# Side-chain swaps in a nanobody against a DUF2059 protein

The starting design is a nanobody modelled against a DUF2059 domain-containing protein from candidate-phyla bacteria. All structures and outcomes here come from computation, with no experiment behind them.

Target sequence: MDIDYSKIEAELVEELALAGLPQPKREELLGKMLEALLKRIFMDTMERLGEKGMTEYESLIETEPSEAAVGKFLEEHIPNYGAFVQDIVDQFKKDIKAVAA

Starting nanobody: QVQLQESGGGLVQPGGSLRLSCAASGFTRRPNSYGWFRQAPGKEREFVAASIWLIAITNYADSVKGRFTISTDNAKNTVYLQMNSLNSGDTAVYYCAAQQREISYVERPSSYDYWGQGTQVTVSS

Modelled complex:
């Protein structure tokens, strides 16, 4: 599934009023935030799979699967995986805004 | 010795299609992410597309979204970039890149540990 990082970055700049920062500082903060988002998506996906699902996932990864095969596995175990990931993105933005407030 | 080798570049008419390939070799463990970047003359290298295959997530630059598709073929150790509806703004040298570290920001060139030598794509009537 696709993630629109440019849109997320634009929203974070606006929500956190980052336009006033020097560009190098702004880019550094955005990069760290997006890295944290990706790690949260990975962790929440593993948590949603649960212990049995994680065991099956690890077995799949050992076969060196295509990205498409991984996507199929995730969709089968997490119905509407795209919406699941989008919910994580939305919650991440809310959490970041709440801390900055 | 890790190597990334791009191929499939060439001359194409506007509206045409090309499929770029990136052959990956020498890795002891499959990279976490692959990316495609491009550089036109006189410009900085810019992000095109990336794949975080472990969680089946892809990212595209706004200028290529809906026209380009990144994919992987593990049996061939190859990463692809399918480019459709090409226009003159797509003319550039295209680079394949691989990230071995833990998950990090995929649109930044400094996040990638290995780079190919590039393949030229020219869109001209």
């Amino acid at each position: 599934m696709d993630i629109d990082y440019s849109k997320i970055e634009a929203e974070l700049v606006e929500e956190l009023a980052l336009a006033g920062l020097p560009q190098p500082k702004r880019e550094e903060l955005l990069g760290k935030m997006l890295e944290a988002l990706l790690k949260r998506i990975f962790m929440d996906t593993m948590e949603r799979l649960g212990e049995k699902g994680m065991t099956e996932y690890e077995s799949l990864i050992e076969t060196e699967p295509s990205e498409a095969a991984v996507g199929k596995f995730l969709e089968e175990h997490i119905p509407n995986y795209g919406a699941f990931v989008q919910d994580i993105v939305d919650q991440f933005k809310k959490d970041i805004k709440a801390v900055a407030a | 010795q890790v190597q990334l080798q791009e191929s499939g570049g060439g001359l194409v008419q506007p509206g045409g299609s090309l499929r770029l390939s990136c052959a990956a070799s020498g890795f002891t463990r499959r990279p976490n992410s692959y990316g495609w970047f491009r550089q036109a003359p006189g410009k900085e290298r810019e992000f095109v597309a990336a794949s975080i295959w472990l969680i089946a997530i892809t990212n595209y630059a706004d200028s290529v979204k809906g026209r380009f598709t990144i994919s992987t073929d593990n049996a061939k150790n190859t990463v692809y970039l399918q480019m459709n509806s090409l226009n003159s703004g797509d003319t550039a040298v295209y680079y394949c890149a691989a990230q071995q570290r833990e998950i990090s920001y995929v649109e930044r060139p400094s996040s990638y540990d290995y780079w190919g030598q590039g393949t030229q794509v020219t869109v001209s009537s």

Numbering runs sequentially along each chain, not by an antibody scheme. The nanobody's CDR2 lays Ile52, Ile55 and Ile57 against a hydrophobic patch formed by target Ile3, Leu38, Ile41 and Phe42, then pairs its backbone with the target's N-terminus. CDR3 reaches target Tyr5 and the helix running from Gly31 to Phe42, while CDR1 meets the loop at target Pro65. This design is the current lead until a variant outranks it.

## S51R and A56N

With S51R and A56N, the variant ranks worse. Binder Arg51 turns a hydrogen bond to target Glu67 into a salt bridge, but binder Asn56 loses alanine's contact with target Val70. The new charge pair may not repay putting a polar group beside a hydrophobic one.

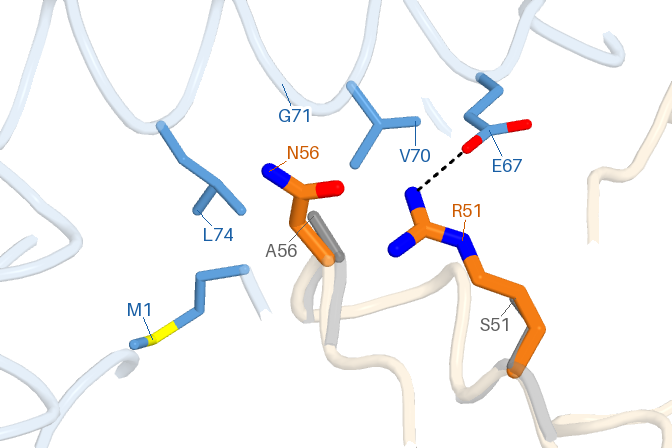
A56N and S51R near target Met1, Glu67 and Val70, with old side chains gray, new ones orange and target residues blue. The close-ups each come from a single predicted structure, whose polar contacts are dashed; a bond that most other predictions lack is treated as absent in the text.

## W53R and I57Y

Swapping in W53R and I57Y is predicted to diminish binding. Binder Arg53 gives up target Ile61, Pro65 and Glu67 for Ser66, and binder Tyr57 leaves target Ile41 for Met1 and Leu38. Hydrogen bonds to target Ile3 and Tyr81 also vanish, suggesting that CDR2 sits less snugly.

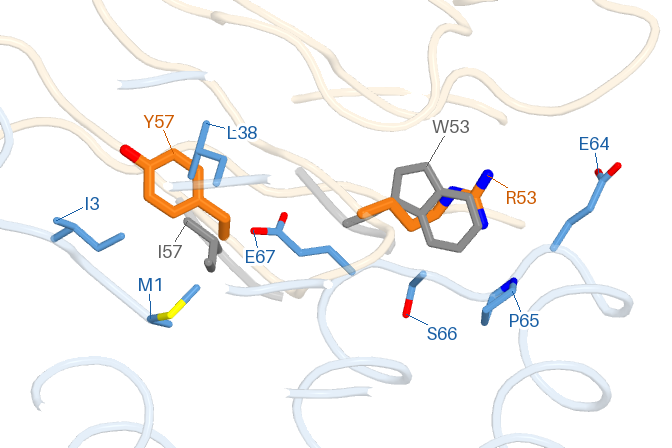
I57Y and W53R with target Met1, Ile3, Leu38 and Glu64 to Glu67.

## R30T and I55Y

The calculation disfavors R30T with I55Y. Binder Thr30 loses the hydrogen bond to target Pro65. Binder Tyr55 keeps target Phe42 but loses Ile41 and the backbone bond to Tyr81, so the ring may be too bulky for this spot.

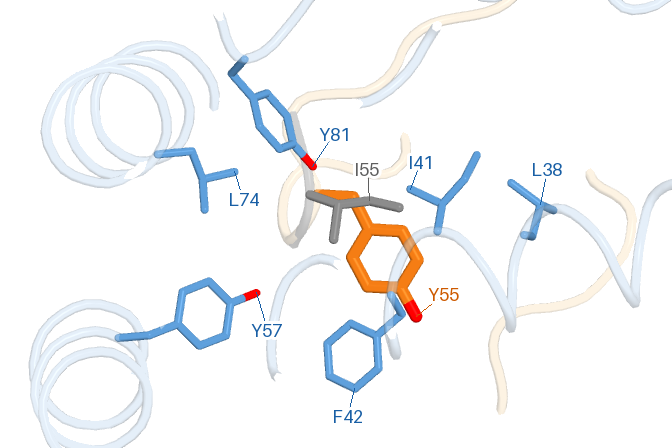
I55Y among target Ile41, Phe42 and Tyr81.

## I52W and I57L

I52W plus I57L leaves the ranking about level. Binder Trp52 adds target Phe42 to its Leu38 contact, and binder Leu57 retains target Ile3 and Ile41 while reaching Met1. Losing the bond from binder Ile55 to target Tyr81 may offset the extra hydrophobic contact.

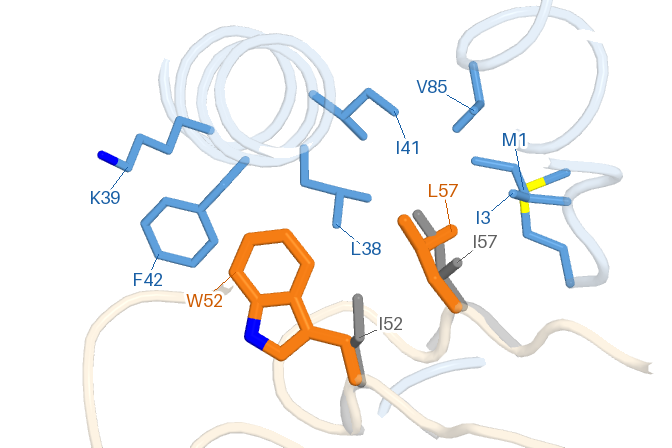
I57L and I52W beside target Ile3, Leu38, Ile41 and Phe42.

## I55W and I103A

Predicted affinity falls sharply with I55W and I103A. Both binder isoleucines lay against target Phe42, and with one enlarged and the other trimmed, the variant cannot be placed reliably. There are therefore no new contacts to interpret.

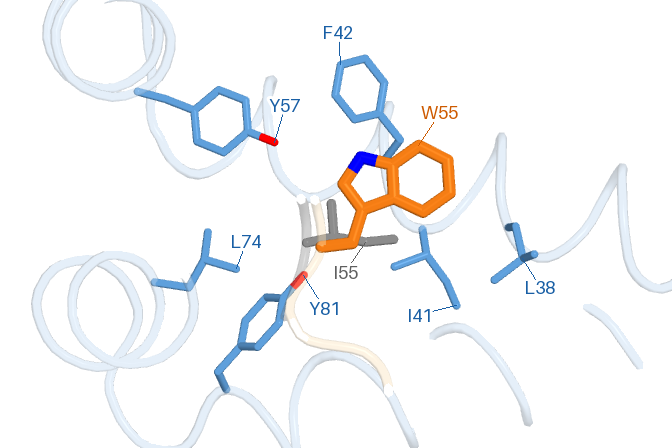
I55W with target Leu38, Ile41, Phe42 and Tyr81.

## R30N and L54I

R30N with L54I makes little difference to the ranking. Binder Asn30 drops the bond to target Pro65. Binder Ile54 trades target Ile61 for Phe42 and preserves its backbone bond to target Tyr57, as a conservative swap plausibly would.

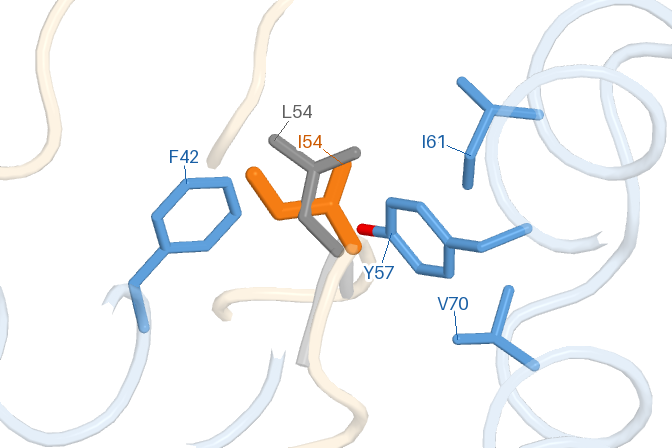
L54I near target Phe42, Tyr57 and Ile61.

## A56W and N59W

The calculation is roughly indifferent to A56W and N59W. Binder Trp56 keeps its backbone bond to target Met1 and shifts from Val70 to Gly71 and Glu75. Binder Trp59 gains target Leu38 but loses a hydrogen bond to Ile3. Both rings find room, without a net benefit.

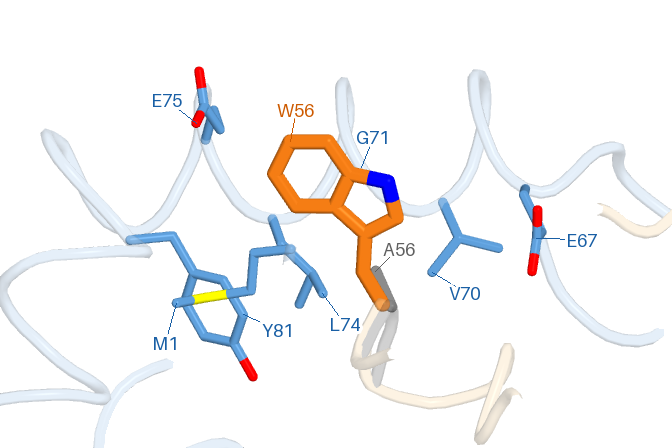
A56W with target Met1, Val70, Gly71 and Glu75.

## S51Y and I55Y

Together, S51Y and I55Y are predicted to destabilize the complex severely. The model finds no dependable binding arrangement, so the fate of the old bonds to target Glu67 and Tyr81 is unclear. Every variant with an aromatic at binder position 55 has ranked lower, though always with a second swap present.

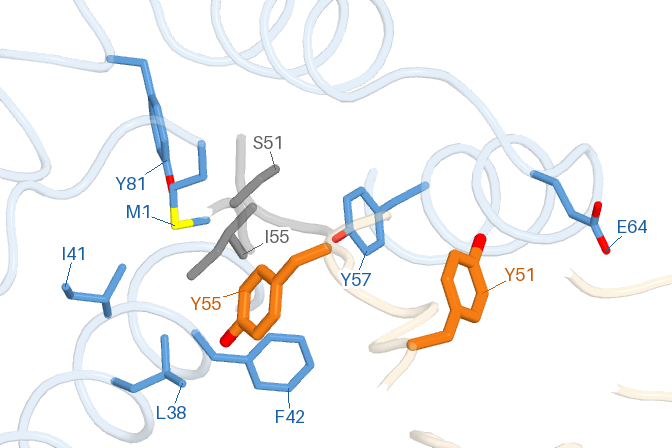
I55Y and S51Y with target Ile41, Phe42, Glu64 and Tyr81.

## R30G, I103A and R108I

The variant carrying R30G, I103A and R108I ranks about the same as the current lead. Binder positions 30 and 108 lose their hydrogen bonds to target Pro65 and Glu27, and binder Ala103 only grazes target Leu38 and its neighbors. The contacts do not explain this tolerance, which does cast suspicion on I55W in the earlier pairing with I103A.

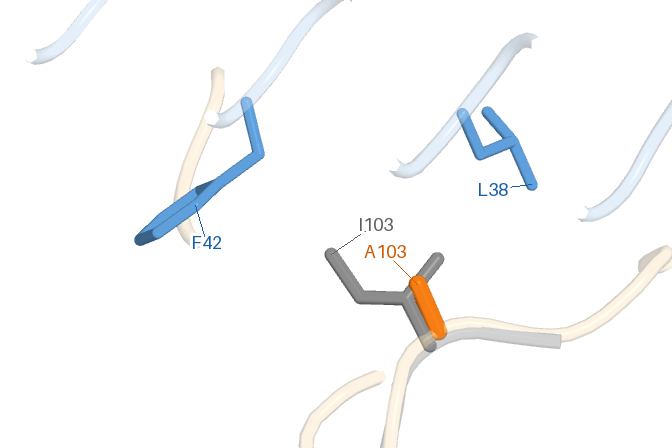
I103A facing target Leu38 and Phe42.

## V106K and E107L

V106K combined with E107L ranks worse. Binder Leu107 stays against target Tyr5 and removes a negative charge near Glu9, but binder Lys106 abandons valine's contact with Tyr5. That lost hydrophobic contact may outweigh any relief from repulsion.

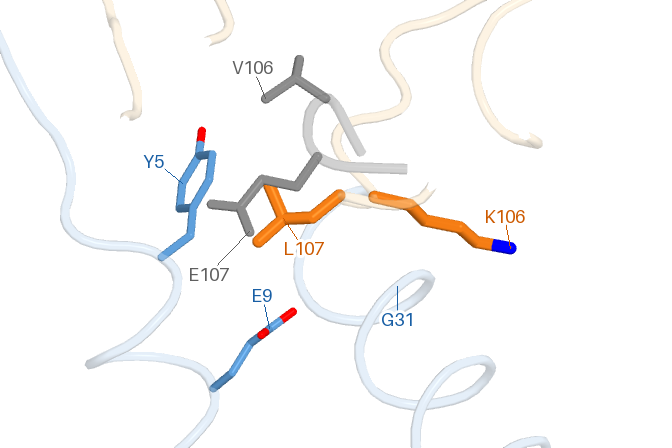
E107L and V106K around target Tyr5 and Glu9.

## A56G and E107V

Predicted affinity falls with A56G and E107V. Binder Gly56 keeps the backbone bond to target Met1 but has no methyl group to offer Val70, and it may loosen CDR2. Binder Val107 still meets target Tyr5, and again a variant without the like charge near Glu9 fails to advance.

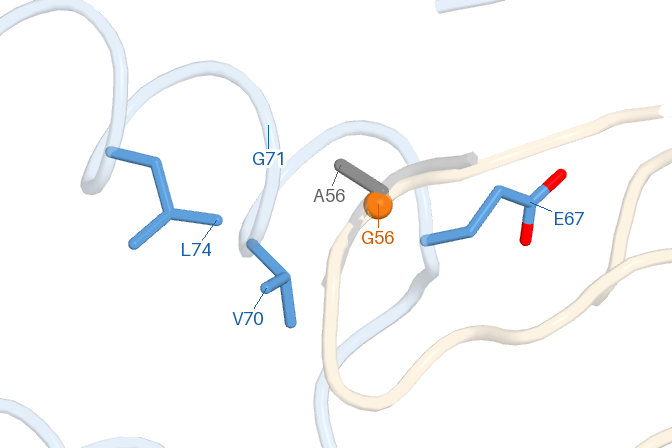
A56G near target Val70, Gly71 and Leu74.

## E102R and R108S

E102R and R108S leave predicted binding essentially unchanged. Neither new binder residue holds a lasting contact. The salt bridge to target Lys39 and the hydrogen bond to target Glu27 disappear, as does a repulsion with Glu35. These polar interactions seem to be worth little on balance.

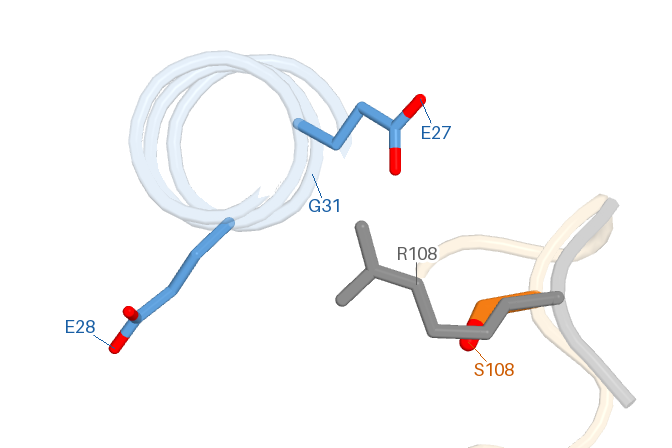
R108S near target Glu27, Glu28 and Gly31.

## N59V and Y105A

N59V with Y105A is predicted to boost binding. Binder Val59 stays against target Tyr5 but gives up the bond to Ile3. Binder Ala105 retains only target Gly31, shedding Tyr5, Leu34 and a hydrogen bond to Glu9.

Meanwhile, binder Arg108 forms a salt bridge with target Glu9, and binder Asp62 bonds to target Ser6. Removing the large ring may let the nanobody settle differently, though the swaps cannot be credited separately. Both are carried forward in the current lead.

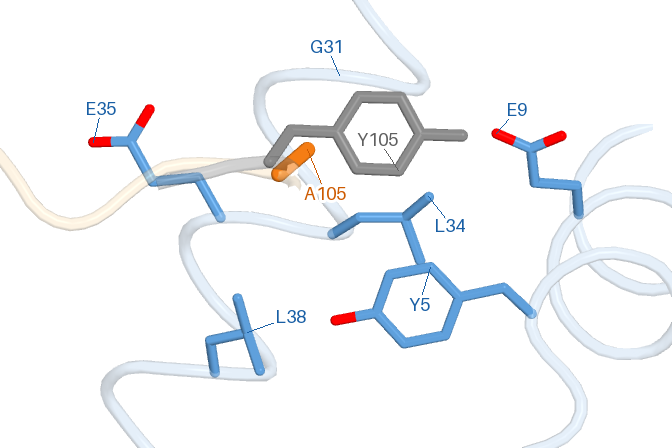
Y105A among target Tyr5, Glu9, Gly31 and Leu34.

## R30L and I103Y

Adding R30L and I103Y leaves the ranking about where it was. Binder Leu30 rests against target Glu64 instead of bonding to Pro65. Binder Tyr103 spans target Leu38, Lys39 and Phe42, where the current lead's isoleucine meets only Leu38, yet the pair brings no clear gain.

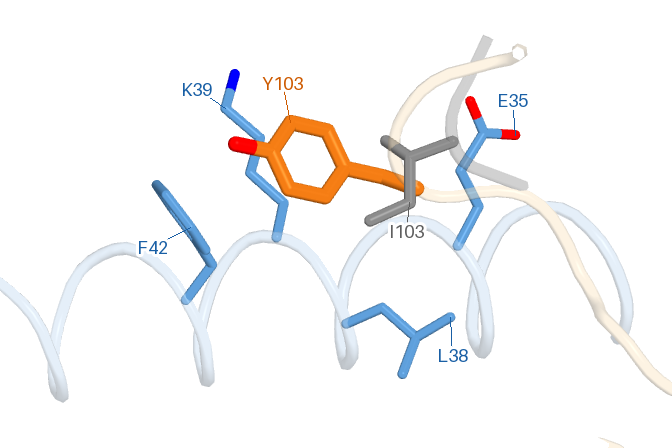
I103Y beside target Leu38, Lys39 and Phe42.

## I103F and R108N

The calculation favors I103F with R108N. Binder Phe103 extends from target Leu38 to Lys39 and Phe42, while binder Asn108 gives up salt bridges to target Glu9 and Glu27. A nonpolar ring plausibly suits this patch, which includes lysine's hydrocarbon stem. Tyrosine reached the same residues without a gain, so its hydroxyl or the accompanying swaps may matter. Both swaps join the current lead.

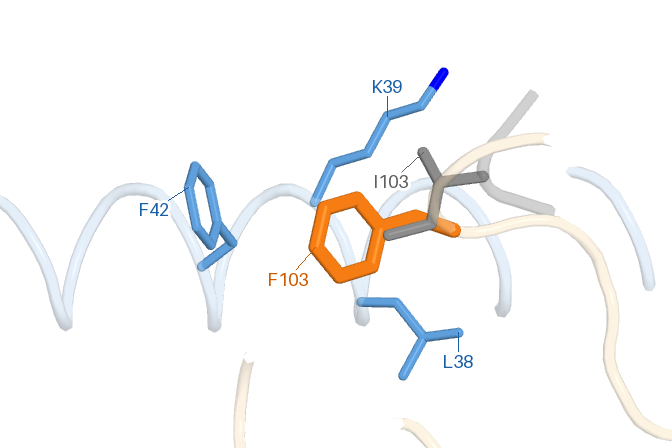
I103F against target Leu38, Lys39 and Phe42.

## F103L and V106F

F103L and V106F are predicted to destabilize the complex. Binder Leu103 meets the same target residues as phenylalanine, perhaps covering them less fully. Binder Phe106 adds target Leu38 to its Tyr5 contact, but binder Ile52 loses Leu38, so the new ring may simply displace an existing partner.

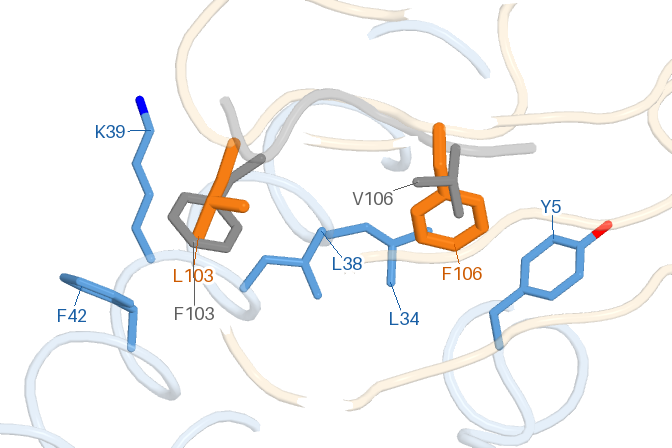
F103L and V106F with target Tyr5, Leu38, Lys39 and Phe42.

## R30T, W53R and Q99N

Predicted affinity rises with R30T, W53R and Q99N. Binder Thr30 hydrogen-bonds to target Glu64 through both backbone and side chain. Binder Arg53 loses tryptophan's contacts with target Ile61 and Val70, but bonds to the Pro65 backbone and lies along Ser66 and Glu67. Binder position 99 stays clear of the target before and after.

R30T and W53R each appeared earlier in a variant that ranked worse, alongside a tyrosine swap in CDR2. Their value probably depends on context, and here they seem to suit the polar, acidic loop together. All three swaps enter the current lead.

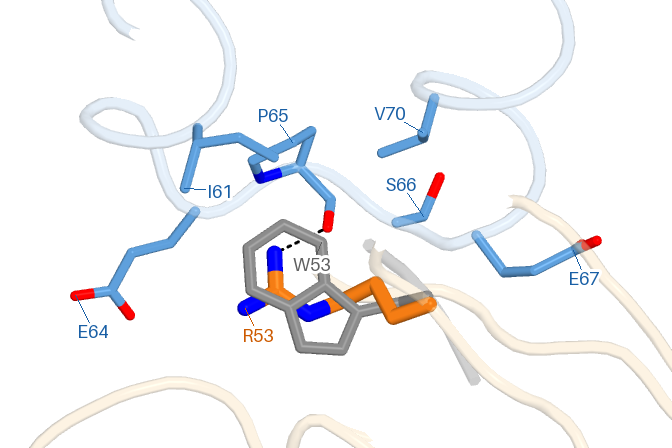
W53R along target Glu64, Pro65, Ser66 and Glu67.

## T30R and F103I

Reverting with T30R and F103I ranks worse. Binder Arg30 still bonds to target Glu64, and binder Ile103 still reaches target Leu38, Lys39 and Phe42. However, binder Ile55 loses target Leu38 and binder Asn74 loses its bond to target Glu64, hinting at a poorer overall fit.

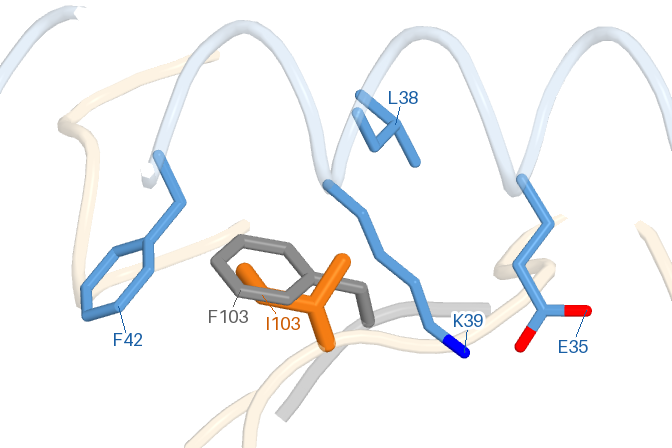
F103I near target Leu38, Lys39 and Phe42.

## S51P, F103R and V106I

S51P, F103R and V106I are predicted to diminish binding greatly. Binder Arg103 leaves target Leu38, Lys39 and Phe42 and merely brushes Glu35, while binder Ile106 moves from target Tyr5 to Leu34. Binder Pro51, like the serine, hardly reaches target Glu67. A positive charge probably suits the hydrophobic patch beside Lys39 poorly, although proline could also strain CDR2.

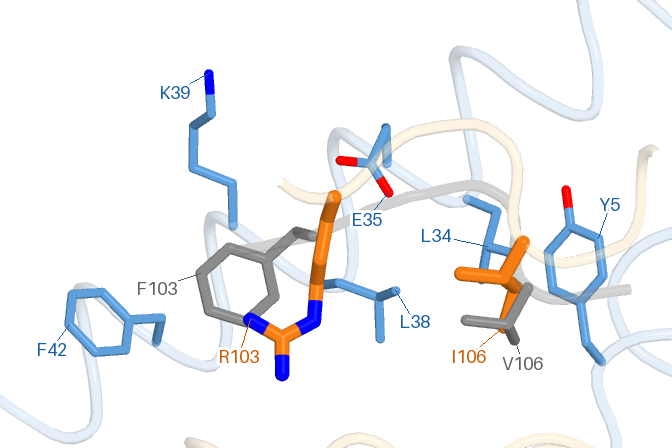
F103R and V106I with target Tyr5, Leu34, Glu35, Leu38 and Phe42.

## The resulting design

The best design carries R30T, W53R, N59V, Q99N, I103F, Y105A and R108N. It ranks far better than the start, and its interface is predicted with confidence.

Final nanobody: QVQLQESGGGLVQPGGSLRLSCAASGFTRTPNSYGWFRQAPGKEREFVAASIRLIAITVYADSVKGRFTISTDNAKNTVYLQMNSLNSGDTAVYYCAANQREFSAVENPSSYDYWGQGTQVTVSS

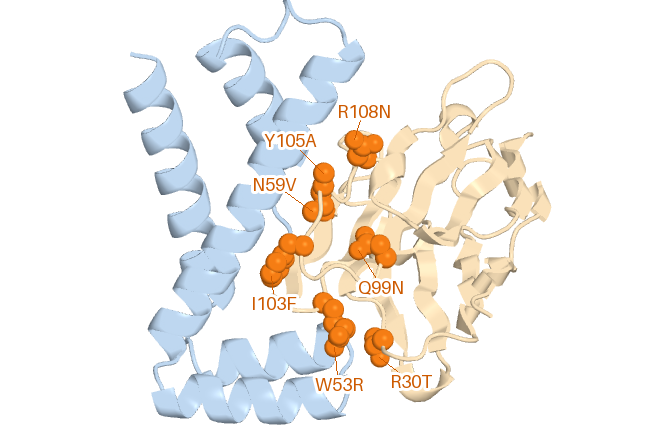
The whole final complex, with the target pale blue, the binder pale orange and side chains that differ from the start as orange spheres.

## What this target wants

The predictions favor a hydrophobic center over target Ile3, Leu38, Ile41 and Phe42, supplied by binder Ile52, Ile55, Ile57 and Phe103. Backbone hydrogen bonds frame it, from binder positions 54 and 55 to target Tyr57 and Tyr81, and from binder 56 and 58 to the target's N-terminus.

Around that center, they favor compact nonpolar side chains: binder Ala56 against target Val70, binder Val59 and Val106 against target Tyr5, and binder Ala105 against target Gly31. At the loop from target Glu64 to Glu67, they favor hydrogen-bond donors, with binder Thr30 and Arg53 present together.

The calculation disfavors variants with aromatics at binder 55, arginine at 103, lysine at 106, or arginine, tyrosine or proline at 51. Salt bridges from binder 102 and 108 appear dispensable. Since the swaps always came in groups, each of these preferences is an inference, and none has been measured.